User: A methionine at the very start of the target chain lies in the binding site, beside an exposed strand. The target is peroxisomal membrane associated protein 20 (pmp20) from Schizosaccharomyces pombe.

Its sequence is: MVAVGSTLPKVTLWENKPEEVVEFPSQGKFIIVGVPGAFTPPCSSQVPGYIANEKQFAAKGISGIYVVAVNDVFVTKAWKKSFDGGEQSGVHFVADWNGEFTKAFDAGFDASGLLGPLRSKRYAAVVENGKVVKVFIENEVTDVDISSADKVLSSL

The starting minibinder, 90 residues long, is: MKIIIEVEIPDGFVYFFVVDSPERLEELLKEFMRYIKKLGVDKIEVRVRADDPEKARELAELIVRIFKELGFTNIRVEIRGNEIRVTAEL

Here is the predicted structure of the unmutated complex.
Amino acid sequence: MVAVGSTLPKVTLWENKPEEVVEFPSQGKFIIVGVPGAFTPPCSSQVPGYIANEKQFAAKGISGIYVVAVNDVFVTKAWKKSFDGGEQSGVHFVADWNGEFTKAFDAGFDASGLLGPLRSKRYAAVVENGKVVKVFIENEVTDVDISSADKVLSSL
Amino acid sequence: MKIIIEVEIPDGFVYFFVVDSPERLEELLKEFMRYIKKLGVDKIEVRVRADDPEKARELAELIVRIFKELGFTNIRVEIRGNEIRVTAEL
Repeated sequence: MVAVGSTLPKVTLWENKPEEVVEFPSQGKFIIVGVPGAFTPPCSSQVPGYIANEKQFAAKGISGIYVVAVNDVFVTKAWKKSFDGGEQSGVHFVADWNGEFTKAFDAGFDASGLLGPLRSKRYAAVVENGKVVKVFIENEVTDVDISSADKVLSSL
Repeated sequence: MKIIIEVEIPDGFVYFFVVDSPERLEELLKEFMRYIKKLGVDKIEVRVRADDPEKARELAELIVRIFKELGFTNIRVEIRGNEIRVTAEL
């Protein structure tokens, strides 16, 4: 279970291209959205709300939104581009290709029956000044409810 | 049925959960309370939103029973319509 009060795992993550490393802010507020897999229907239904509400999140002091998937960077980049407004969006589509961040964040589950051996559970986490302050955990990994953009936004 | 749960621990840290049955609520609370005991947290507030006031009363009784089984003390319950607030100490 993702731990409130904890700091983020010091594990390398990627976006856009293989040599481009993600650096999370050390100060301020931002959001991590963990998803079971790029291009899957539930994950693809969840993400447009975060893209559409970027300005509303910013008005609440959110400096960035990081969608994390256990996929390689070529997949996450293509997924970002597949959304209307995705290429122009400031939402980060983050690759945890080896699952090390997800594992260290205690957010993994065995998806061998469908997606692969390690995938991320569906969650949202609000991080403030380097610490996890709020966590939203779905009843089932296929559900988009408490971790949706509108639910997370209303808690801010 | 949808049961929305907020669990707050000291320093204002909050978990948000959703479950679809009282049985899933019981499983969630038991699993989460084992985690809380390991952290050494000695005070907890659980907020629950049910479908209606009758369900809220039923869920409140369930939450109190679970907390007593898990060794929590000084259990206080407030019910306002379909919303429940339970505070407890370990």

How do they fit together?

Advisor: All structures and binding effects here are computed, with no experimental test behind them. The binder's second strand pairs with the target's strand, Val14 and Phe16 making backbone hydrogen bonds to target Val133, Val135 and Ile137. Binder Phe13, Tyr15 and the first helix meet the target's opening loop, Met1 to Gly5. Binder Lys2 and Arg24 form salt bridges with target Asp145 and Glu140, respectively.

User: After the replacements V18T, F32L and L39W, does binding go down?

Advisor: Yes, predicted binding falls sharply, so the start remains the working design. On the binder's second strand, Thr18 rests against target Ile146 as valine does. In its first helix, Leu32 only grazes target Met1, which phenylalanine packs against, while Trp39 gains contact with target Ala3 and Val4. This variant alone cannot single out a cause.

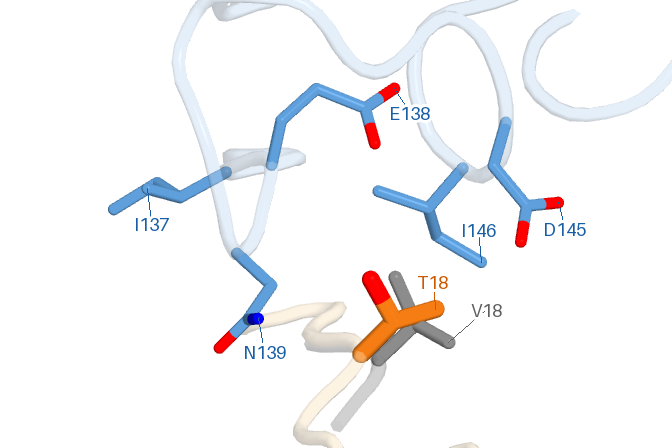
V18T, with the old side chain gray, the new one orange, and target residues including Asn139 and Ile146 blue. These views use one predicted model apiece and draw its polar contacts as dashes; a bond that most other predictions lack is treated as absent in the text.

User: Would the Y15F variant be preferred over the working design?

Advisor: No, the working design is predicted to bind far better. Binder Tyr15 lies against target Met1, Val4 and Val135 and hydrogen-bonds to the backbone of target Val2 and Val4. With phenylalanine, the binder cannot be placed reliably, suggesting that the missing hydroxyl anchors it to that loop.

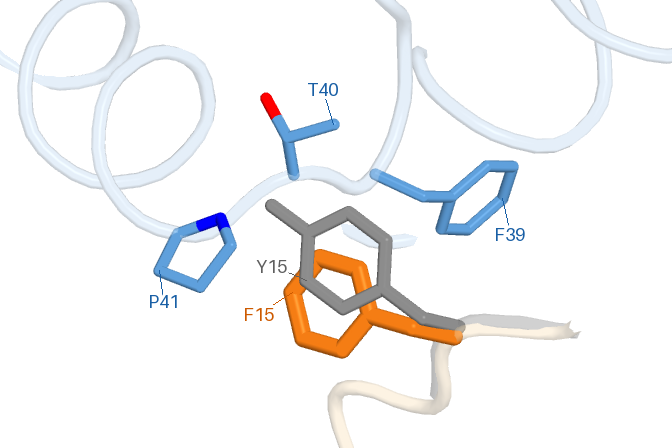
Y15F, with the old binder laid onto the new pose, and target Phe39, Thr40 and Pro41.

User: Does F32L alone disrupt association with the target?

Advisor: No, it promotes the modelled association and enters the working design. The smaller helix side chain gives up most of its contact with target Met1, so the contacts do not explain the gain.

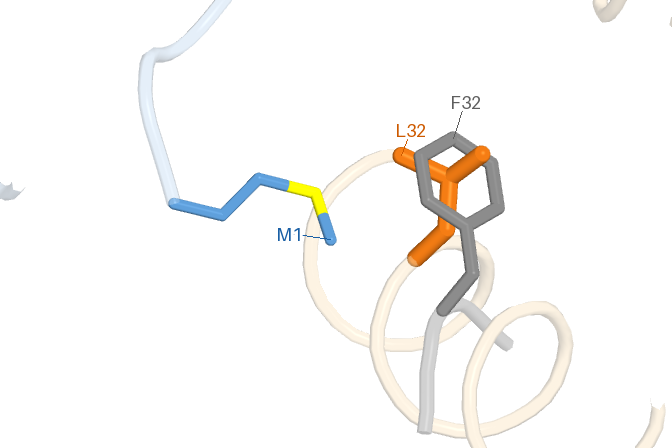
F32L beside target Met1.

User: Should I prioritize V14E, V18T and L39F together?

Advisor: There is no particular reason to; expected binding is about unchanged, and the working design stands. Binder Glu14 keeps the strand pairing and adds a salt bridge to target Lys134. Binder Thr18 trades packing on target Ile146 for a hydrogen bond to target Asn139's backbone, and Phe39 loses leucine's faint touch on target Val4. Added polar contacts need not bring a net gain.

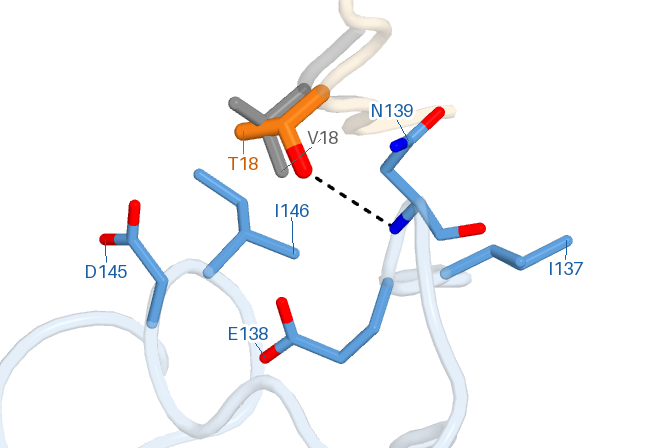
V18T with target Ile137, Asn139 and Ile146.

User: With I4E, V18T and L39F, does binding drop?

Advisor: No, it is predicted to stay level, and nothing is carried forward. On the binder's first strand, Ile4 only brushes target Ile146. Glu4 forms a salt bridge with target Lys151 but sits near negatively charged target Asp145, so attraction and repulsion may cancel. Binder Thr18 still meets target Ile146, while Phe39 finds no lasting contact.

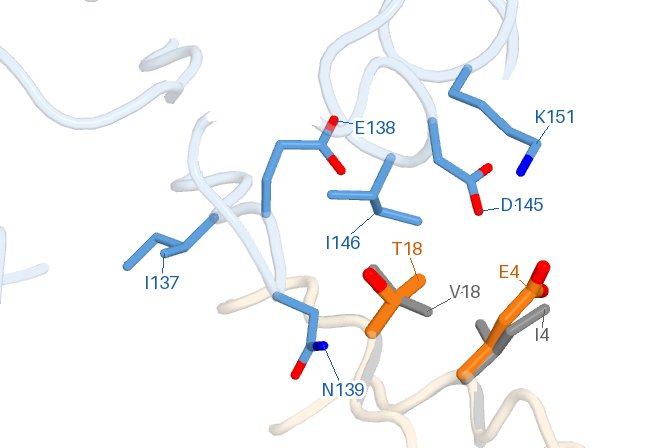
V18T and I4E with target Asp145, Ile146 and Lys151.

User: Would V18T alone be preferred over the working design?

Advisor: Yes, it is predicted to bind better, and it is kept alongside F32L. Both side chains pack against target Ile146; threonine's similar shape and added hydroxyl may better suit the neighboring polar loop. The working design now differs from the first variant only at binder position 39, which implicates Trp39 in that large loss, despite its extra contacts.

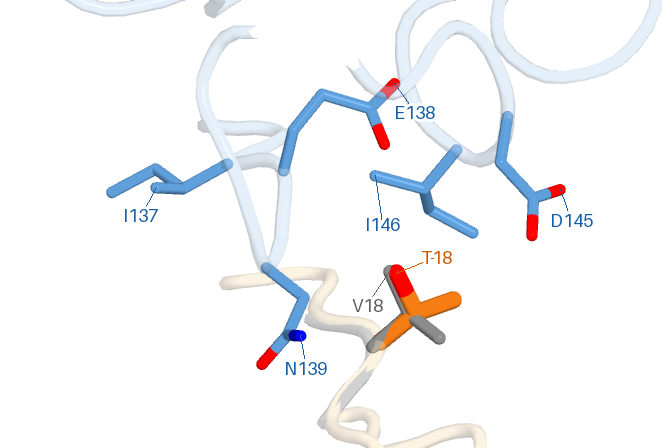
V18T with target Asn139, Asp145 and Ile146.

User: Does T18V with L39F disrupt association?

Advisor: Yes, computed association weakens, so neither is kept. Binder Val18 retains the contact with target Ile146, and Phe39 leans on target Ala3 where leucine skims target Val4. Undoing the favorable threonine could account for the loss, leaving phenylalanine's share unclear.

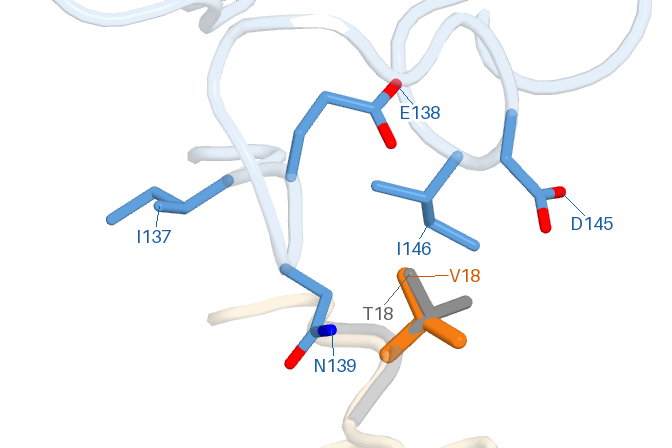
T18V with target Ile137, Asn139 and Ile146.

User: Should I put a variant with K2R, Y15W and R49E high on my list?

Advisor: No, deprioritize it; predicted binding falls. Binder Trp15 keeps the hydrogen bond to target Val2's backbone but loses the one to target Val4, along with packing on target Met1. Binder Arg2 preserves the salt bridge to target Asp145, and position 49, on the third strand, has no stable contact either way. Tryptophan is the likeliest cause, though it is not isolated.

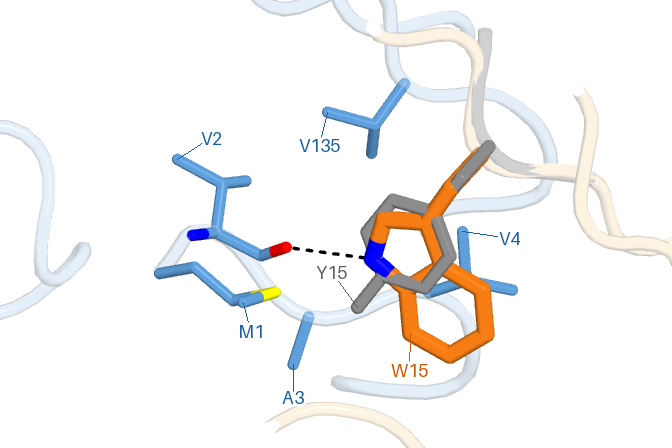
Y15W with target Met1 through Val4, and Val135.

User: After F16Y and L39R, does binding go down?

Advisor: No, it stays about level in the predictions, and the working design holds. Binder Tyr16 keeps phenylalanine's packing on target Lys134, Phe136, Ile146 and Ser155 and adds a hydrogen bond to that lysine. Binder Arg39 bonds to target Val4's backbone. Losses elsewhere may offset this: binder Tyr15 lets go of target Val2, and Thr18 of target Ile146.

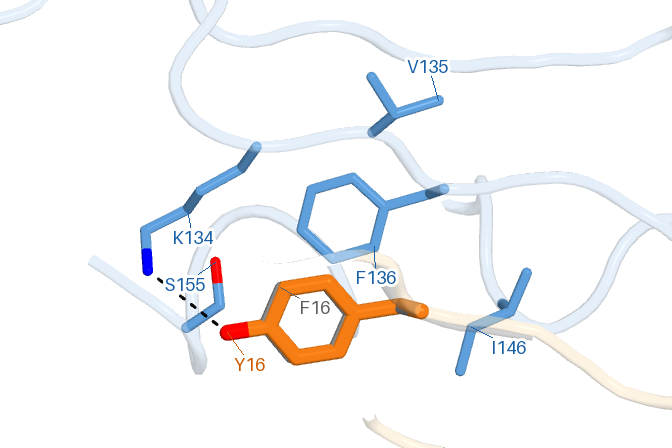
F16Y with target Lys134, Phe136, Ile146 and Ser155.

User: Would F16W with F17L be preferred for engaging the target?

Advisor: No, the working design is expected to bind far better. The strands stay paired, but binder Trp16 loses contact with target Ile146, and Leu17 with target Met1. Binder Asp20 and Arg24 also lose hydrogen bonds to target Asn139. The bulkier ring may shift this end of the interface, though the replacements are not separated here.

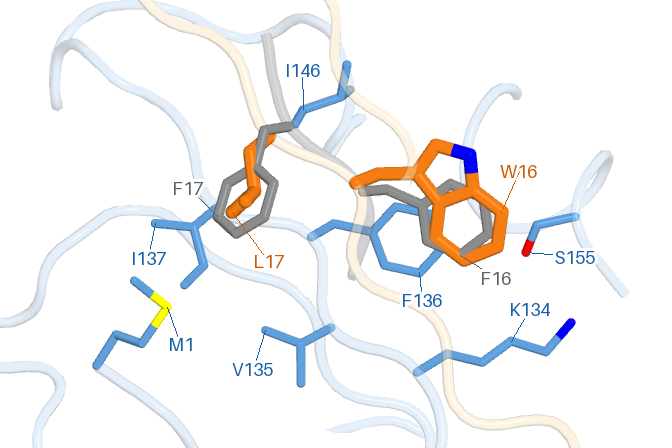
F16W and F17L with target Met1, Phe136, Ile137 and Ile146.

User: Do I4Y and F16Y disrupt association?

Advisor: No, predicted association improves, and both join the working design. Where isoleucine scarcely reaches the target, binder Tyr4 packs against target Asp145 and Ile146 and hydrogen-bonds to the aspartate. Binder Tyr16 bonds to target Lys134 while giving up target Ile146 and Ser155. Since F16Y brings no gain alongside L39R, Tyr4 plausibly contributes more, but neither appears alone.

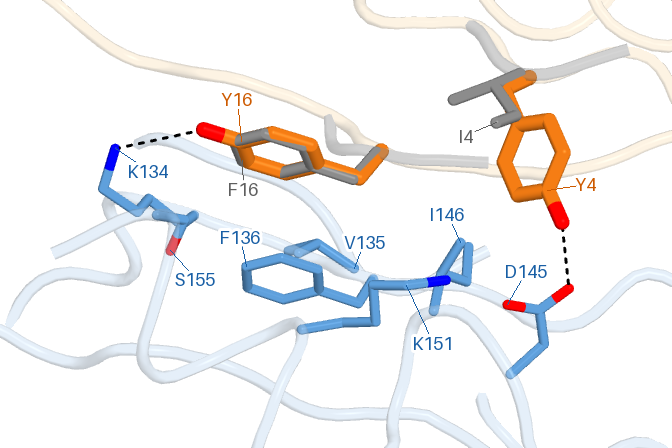
F16Y and I4Y with target Lys134, Phe136, Asp145 and Ile146.

User: Should I prioritize Y4I, Y16F and E31M?

Advisor: No, set that variant aside; computed binding falls steeply. Removing both binder tyrosines removes their hydrogen bonds to target Asp145 and Lys134. In the binder's first helix, Met31 lies against target Met1 just as glutamate does, so the contacts reveal no further cost there.

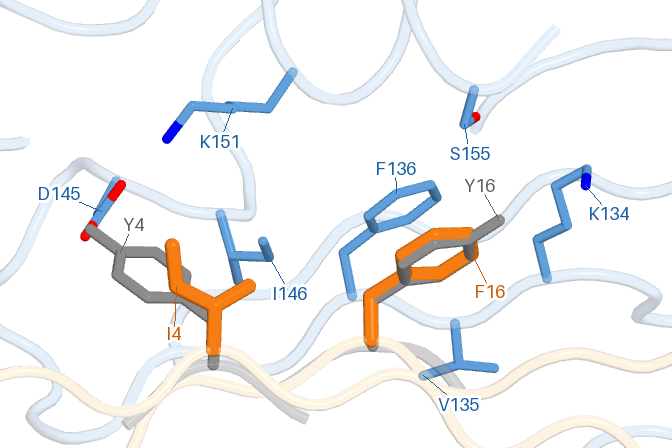
Y16F and Y4I with target Lys134, Asp145 and Ile146.

User: Does binding decline after Y4E, Y16F and F17L?

Advisor: No, modelled binding stays roughly level, and the working design is retained. The same tyrosine hydrogen bonds disappear, and binder Glu4 sits near the like charge of target Asp145. Binder Phe16 regains target Ile146 and Ser155, while Leu17 keeps the contact with target Ile137. The contacts do not readily explain this tolerance.

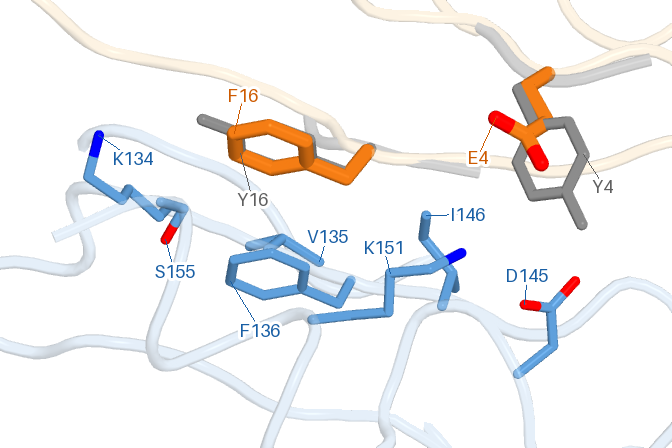
Y16F and Y4E with target Lys134, Asp145 and Ser155.

User: Would Y4E, Y16F and L32F be preferred over the working design?

Advisor: No, the working design has better predicted binding and stays. Those tyrosine bonds are again missing, and binder Glu4 lies near target Asp145 while bridging to target Lys151. Binder Phe32 restores packing on target Met1, but Thr18 loses its hold on target Asn139 and Ile146. Phe32 is a reasonable suspect, given leucine's earlier advantage on its own.

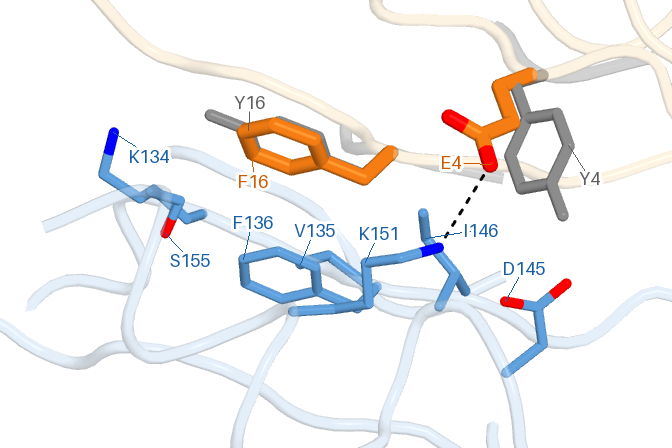
Y16F and Y4E with target Phe136, Asp145 and Lys151.

User: Which design comes out best overall?

Advisor: The one carrying I4Y, F16Y, V18T and F32L. It is predicted to bind far better than the start, with a confidently modelled interface.

Its sequence is: MKIYIEVEIPDGFVYYFTVDSPERLEELLKELMRYIKKLGVDKIEVRVRADDPEKARELAELIVRIFKELGFTNIRVEIRGNEIRVTAEL

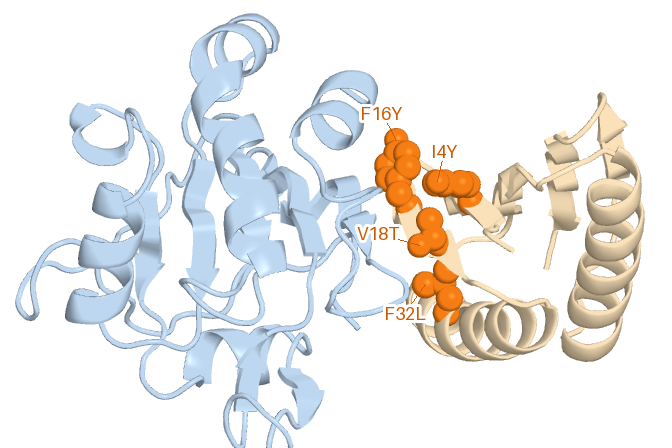
The whole final complex, with the target pale blue, the binder pale orange, and side chains that differ from the start as orange spheres.

User: What does this target want from a binder?

Advisor: The predictions favor a strand paired through binder positions 14 and 16 with target Val133 to Ile137, flanked by hydrophobic packing from positions 13 and 17. The clearest side-chain preference is binder Tyr15, whose hydroxyl appears to secure the target's opening loop. Threonine at binder position 18 and leucine at 32 each help individually. Tyrosines at 4 and 16 help as a pair, combining packing with hydrogen bonds to target Asp145 and Lys134, although one variant holds level without them. Positive side chains at binder positions 2 and 24 complement target Asp145 and Glu140.

The predictions disfavor phenylalanine at binder position 15 and tryptophan at 39. Tryptophan at 15 or 16 is also suspect, though each appears only with other replacements. Variants adding glutamate at 4 or 14 show no net gain, even where it forms a new salt bridge.